How does a small protein grip a surface where charged side chains, aromatic rings and strand backbone lie side by side? Each polar group it covers gives up water and needs a new partner, while each nonpolar patch calls for a matching shape. This is the problem that a DUF922 domain-containing protein from Leeuwenhoekiella poses to a 63-residue minibinder. All structures and effects on binding here are computed, presumably sensible estimates but not measurements.

The target sequence: MKRTVLLLCCLCLLAGLQRKSARMPWRSGHTLRWSDFQALPDEHSGFSASANTGISHRYTISKAGVLDPSKSIIKANFYPKLSWYKPELIDEFTLKHEQTHFDISEVHARMFRKAVAEFRFTRNSKAEIQKIYKKIESSRRNMQQQFDAETEHSVNREAERRWEFNVEALLRKYRHWAD

The starting binder: MSRRRRERLESQLLPETGEAFEVLELEEDTAIARLPNGRRVVIDYQYDEDDDSIDIVTVTFDR

This is the structural model for those sequences.
């Protein structure tokens, strides 16, 4: 009886841990697992997997009516409930390809943090940060598309290795704007 | 509080596209929503409890 109750409590704790937030922030030294991809596969897609990632931000307007860069919170996020894979189509390179998509979002989160830290915000702060965000987001989407096109969605292994190296170099270039 | 946040959020249209949306999942500062065409988006928002107001900050469309 005590062992059975203890096992049920452990199972509840594990189930509670699996009920994750709608987003997972990027963290250095932390890699995605297939168990993080929780959406049903898109049956109309020819892709073997899709990591849904993006940049979230929160900002604070000071008493002077100007955005306070020191209170800006910018995150690259992975969205488990929008990310999927087809178990019959993935291989040993597929997860790293999806991780590189997430790393590209972190590169742009760092570029966004840099831009916010260097900008002289005015009383037009909402429009100003939205303009910065749109430029960063456009750059992020373009790089994500170029990555998939050049790697042929993980099929071209030489292009894949080159992109992994280049994205790691960009993370190092922007290391001072890591969280 | 989450029913009130959901209702306030769903009463808005997406800033860039003017589209309505249905909230599927709601957290303190993030929602997963469905568009009329069935596609999903992530909405990051700020909620002010004092005046029951929502500011949509970012909308991320799926890849």
């Amino acid at each position: 009886m005590k062992r059975t109750v203890l096992l049920l409590c452990c199972l509840c704790l594990l189930a509670g841990l699996q009920r994750k937030s709608a987003r997972m922030p990027w963290r250095s030294g932390h890699t995605l697992r297939w168990s993080d991809f929780q959406a049903l596969p898109d049956e109309h897609s020819g892709f073997s997997a899709s990591a849904n990632t993006g940049i979230s931000h929160r900002y604070t307007i000071s008493k002077a009516g100007v955005l306070d860069p020191s209170k800006s919170i910018i995150k690259a996020n992975f969205y488990p409930k929008l990310s999927w894979y087809k178990p019959e189509l993935i291989d040993e390179f597929t997860l790293k390809h999806e991780q590189t998509h997430f790393d590209i979002s972190e590169v742009h989160a760092r570029m966004f943090r840099k831009a916010v830290a260097e900008f002289r915000f005015t009383r037009n702060s909402k429009a100003e940060i939205q303009k910065i965000y749109k430029k960063i987001e456009s750059s992020r989407r373009n790089m994500q598309q170029q990555f998939d096109a050049e790697t042929e969605h993980s099929v071209n292994r030489e292009a894949e290795r080159r992109w992994e190296f280049n994205v790691e170099a960009l993370l190092r270039k922007y290391r001072h704007w890591a969280d | 509080m989450s029913r009130r946040r959901r209702e306030r959020l769903e009463s808005q249209l997406l800033p860039e596209t003017g589209e309505a949306f249905e909230v599927l999942e709601l957290e303190e500062d993030t929602a997963i929503a469905r568009l009329p065409n069935g596609r999903r988006v992530v909405i990051d928002y700020q909620y002010d409890e004092d005046d029951d107001s929502i500011d949509i900050v970012t909308v991320t469309f799926d890849r």

Each trial mutates the baseline, meaning the best binder so far, and is compared with it.

Q: What happens when the starting binder takes Glu27→Pro and Asp55→Arg?

A: Predicted affinity falls. In the baseline, loop residue Glu27 hydrogen-bonds to the backbone of target Ala22, while Asp55, on the binder's fourth strand, bonds to target Tyr59 and pairs with target Lys126. The mutant cannot be placed reliably, so its contacts are unknown. Arginine beside a lysine may be repelled, but the proline could also be responsible.

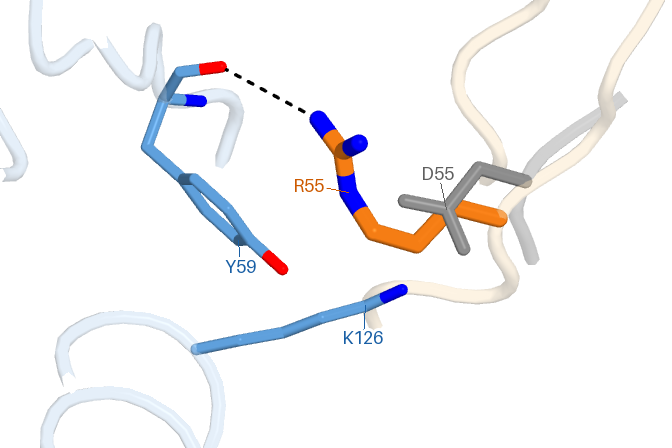
Asp55→Arg near target Tyr59 and Lys126, with the old side chain gray, the new one orange and target residues blue. Only one of the repeated predictions is pictured each time, with dashes for its possible hydrogen bonds; a bond that most other predictions lack is treated as absent in the text.

Q: How does the binder fare with Gln46→Trp and Arg63→Leu?

A: It ranks worse, and its modelled position is uncertain. Gln46, on the third strand, normally rests against target Arg58 and hydrogen-bonds to the backbone of target Tyr59. The binder's terminal Arg63 forms salt bridges with target Glu98 and Asp148 and bonds to target His101. Leucine's side chain can do none of this, though the bulky tryptophan may contribute too.

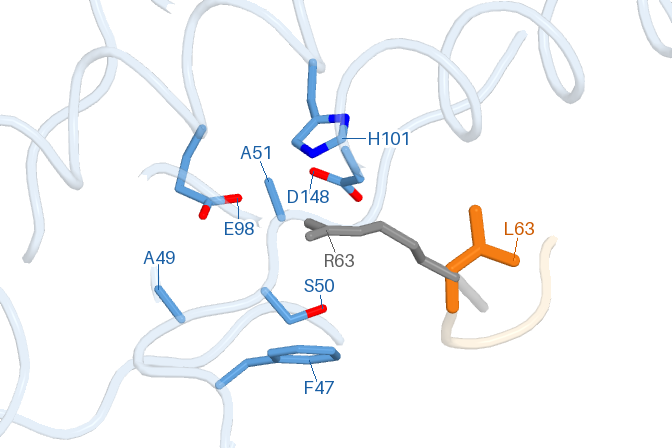
Arg63→Leu, with target residues including Glu98, His101 and Asp148.

Q: What about Gln46→Glu with Arg63→Lys?

A: The predicted effect is negative, again without a dependable structure. Glutamate keeps glutamine's shape but lacks its hydrogen-bond donor. Lysine keeps arginine's charge but lacks the broad guanidinium group that can span neighbouring acids. Either difference could matter.

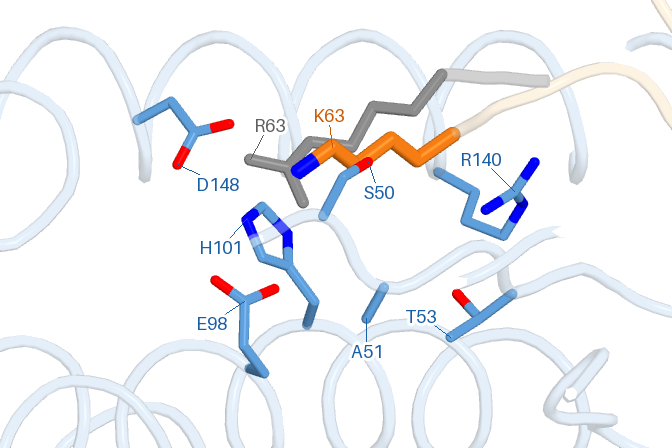
Arg63→Lys amid target residues including Glu98, His101, Arg140 and Asp148.

Q: Suppose Gln46→Glu comes with Arg40→Glu instead?

A: This variant is predicted to bind more weakly. Arg40, on the binder's third strand, lies against target Leu82 in the baseline; no trustworthy arrangement emerges for the mutant. The recurring Glu46 is a suspect, although it is not tested alone.

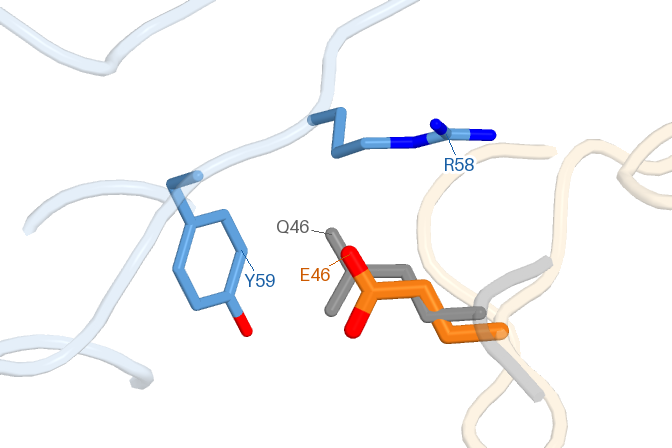
Gln46→Glu beside target Arg58 and Tyr59.

Q: Where do Glu16→His and Thr30→Ile leave the design?

A: It ranks about the same, and the baseline stays. Binder loop position 16 loses its salt bridge to target Lys134. On the second strand, position 30 trades a hydrogen bond to target Arg23 for packing against target Ala22, Arg23 and Tyr79, while binder Glu27 loses its packing. Gains and losses may cancel.

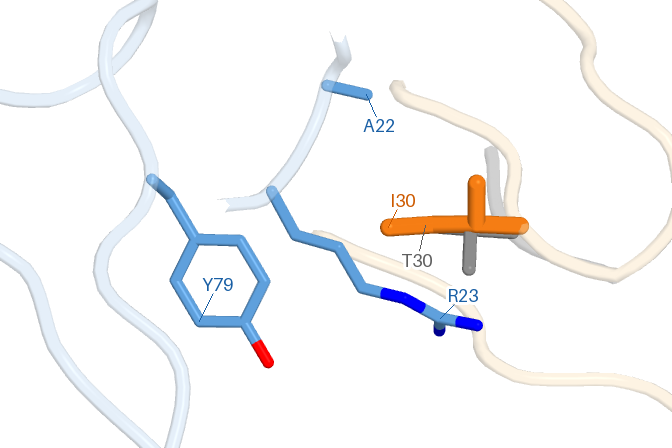
Thr30→Ile among target Ala22, Arg23 and Tyr79.

Q: What follows from Ile32→Leu and Asp62→Glu?

A: Predicted affinity is essentially unchanged. On the second strand, Leu32 keeps isoleucine's contact with target Lys81 but not with Ala22. Loop residue Asp62 only grazes target Asn52, whereas Glu62 reaches target Leu82, which binder Arg40 lets go. New hydrogen bonds appear elsewhere, without evident net benefit.

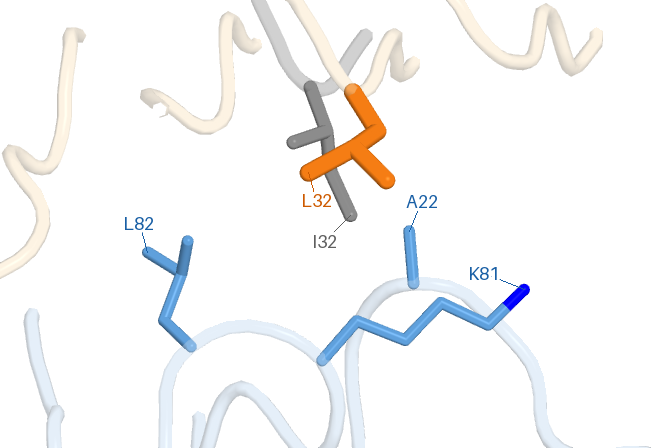
Ile32→Leu with target Ala22, Lys81 and Leu82.

Q: What does Gln46→Leu do alone?

A: It lowers predicted affinity, and the complex cannot be modelled with confidence. Leucine might still lean on target Arg58, but its side chain cannot bond to the backbone of target Tyr59. Since the tryptophan and glutamate variants also rank worse, glutamine's amide probably matters here.

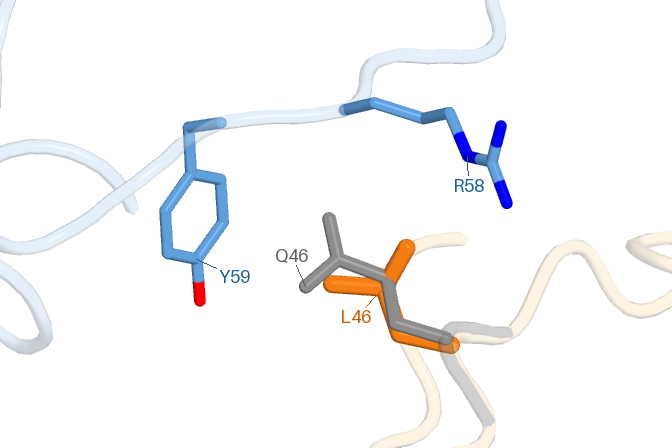
Gln46→Leu next to target Arg58 and Tyr59.

Q: And Arg40→Leu alone?

A: The predicted effect is neutral. Leucine sits against target Leu82 just as arginine does, suggesting that this binder position offers mainly a hydrocarbon surface and can do without its charge.

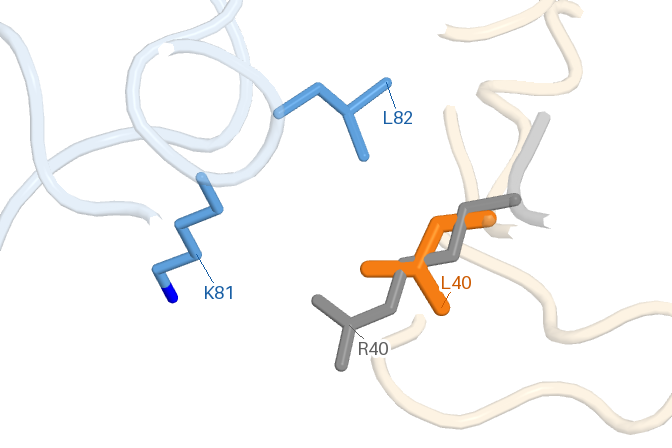
Arg40→Leu near target Lys81 and Leu82.

Q: How does Glu27→Met with Arg40→Pro compare?

A: It ranks roughly level, so the starting binder remains the baseline. Met27 gives up the hydrogen bond to target Ala22 and lies against target Ala22 and Arg23. Even proline at binder position 40 keeps the contact with target Leu82, so both positions seem fairly tolerant.

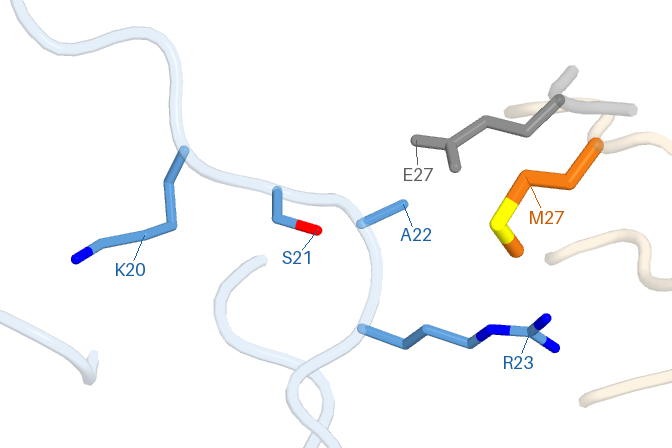
Glu27→Met alongside target Lys20, Ser21, Ala22 and Arg23.

Q: What is the effect of Thr30→Phe?

A: Predicted affinity rises sharply, and this becomes the baseline. Threonine's hydrogen bond to target Arg23 gives way to a ring nestled against target Ala22, Arg23 and Tyr79, while binder Ile32 shifts from target Ala22 toward Leu82. Isoleucine at position 30 reaches the same partners without a gain, albeit alongside Glu16→His. A larger, flatter side chain plausibly covers this patch more fully.

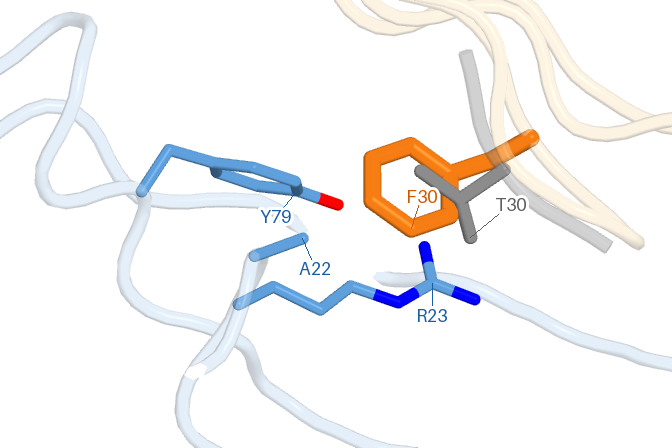
Thr30→Phe among target Ala22, Arg23 and Tyr79.

Q: From here, what do Phe30→Tyr and Arg63→Glu bring?

A: The pair ranks worse. Tyr30 still contacts target Arg23 and Tyr79 and bonds to the former's backbone, but leaves target Ala22. Glu63 loses arginine's links to target Glu98, His101 and Asp148, and hardly meets the surface. Repulsion between acids is a likely cause, though the two mutations are not separated.

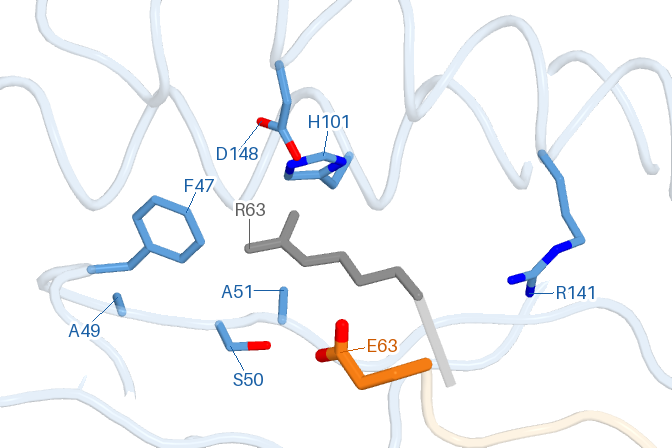
Arg63→Glu, with target residues including Ser50, His101, Arg141 and Asp148.

Q: What if the baseline takes Asp44→Glu and Thr60→Leu?

A: Predicted affinity holds steady, and neither is kept. On the third strand, Glu44 retains the salt bridge to target Arg23 and adds a hydrogen bond to target Tyr79. On the fourth, Leu60 exchanges a bond to the backbone of target Ile55 for packing against target Thr53, Gly54 and Tyr79. The exchange may simply be even.

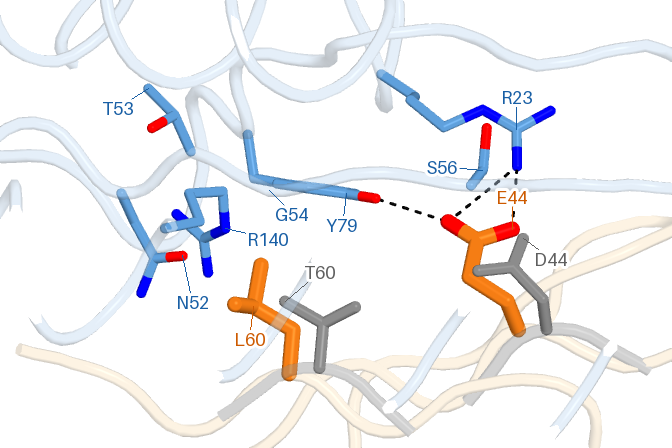
Thr60→Leu and Asp44→Glu, with target residues including Arg23, Thr53, Gly54 and Tyr79.

Q: How does Val57→Thr fare?

A: The design is predicted to bind more tightly and becomes the baseline. Threonine has nearly valine's shape, and this fourth-strand residue stays against target His57 and Tyr59. It now also hydrogen-bonds with His57, through both its own backbone and the target's, while binder Thr58 gains a bond to the backbone of target Ile55. The hydroxyl may help the strands settle together.

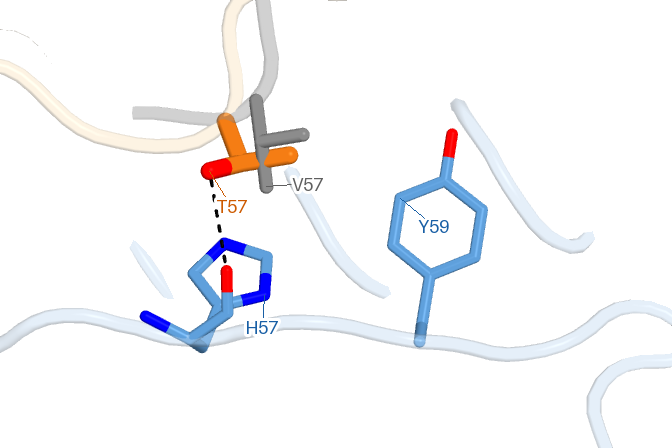
Val57→Thr beside target His57 and Tyr59.

Q: What comes of Thr58→Gly with Phe61→Tyr?

A: The predicted effect is positive, and both are carried forward. Gly58 gives up threonine's bond to target Ile55 and its packing against target Ser56, His57 and Tyr133, now only brushing the last. In the binder's loop, Phe61 has no lasting partner, and Tyr61 just skims target Arg141. The backbone of binder Thr57 gains a bond to target Gln130, but the contacts do not readily explain the result.

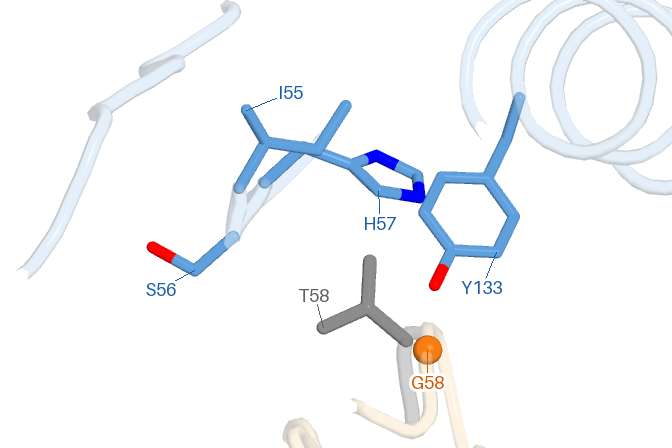
Thr58→Gly with target Ile55, Ser56, His57 and Tyr133.

Q: What does Val59→Pro do?

A: Predicted affinity falls, so valine stays. The backbone bond from this fourth-strand position to target Tyr133 survives, and its neighbours even gain contacts, though binder Arg63 leaves target Phe47. These changes offer no clear explanation. Proline lacks a backbone NH and restricts the chain, so it may strain the strand.

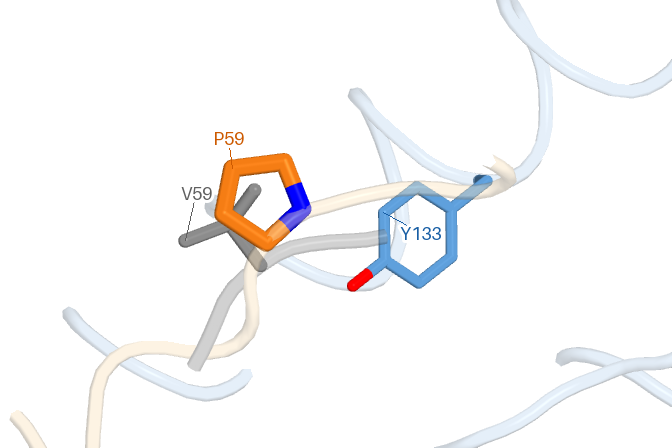
Val59→Pro near target Tyr133.

The best design overall carries Thr30→Phe, Val57→Thr, Thr58→Gly and Phe61→Tyr. It ranks far better than the start, and its interface is predicted with confidence.

Its sequence: MSRRRRERLESQLLPETGEAFEVLELEEDFAIARLPNGRRVVIDYQYDEDDDSIDITGVTYDR

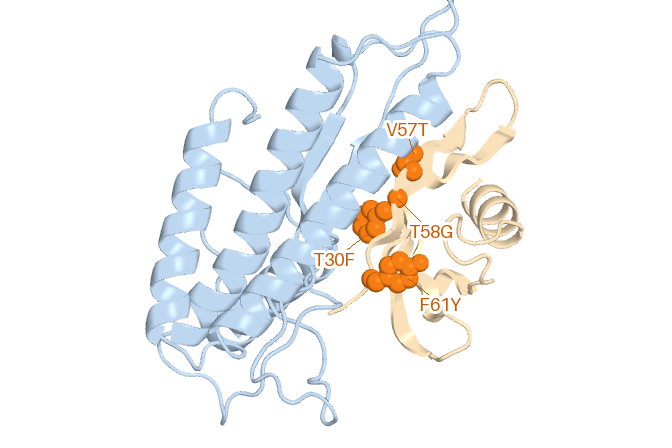
The whole final complex, with the target pale blue, the binder pale orange and side chains that differ from the start as orange spheres.

What, then, does this target want? The predictions most clearly favor phenylalanine at binder position 30, against target Ala22, Arg23 and Tyr79. Along target His57 and Tyr59, they favor residues that both pack and hydrogen-bond: threonine at binder position 57 and glutamine at 46. Arginine at binder position 63 appears to suit target Glu98, His101 and Asp148, although it is never changed alone. Binder Gly58 and Tyr61 are supported only as a pair.

Around these, the modelled complex sets binder Asp29 and Asp44 against target Arg23, and binder Glu25 against target Lys81, while binder position 40 accepts several side chains that can touch target Leu82. The predictions argue against losing the amide at binder position 46 or putting proline at 59 and, less directly, against replacing the binder's Arg63 or reversing the charge of its Asp55.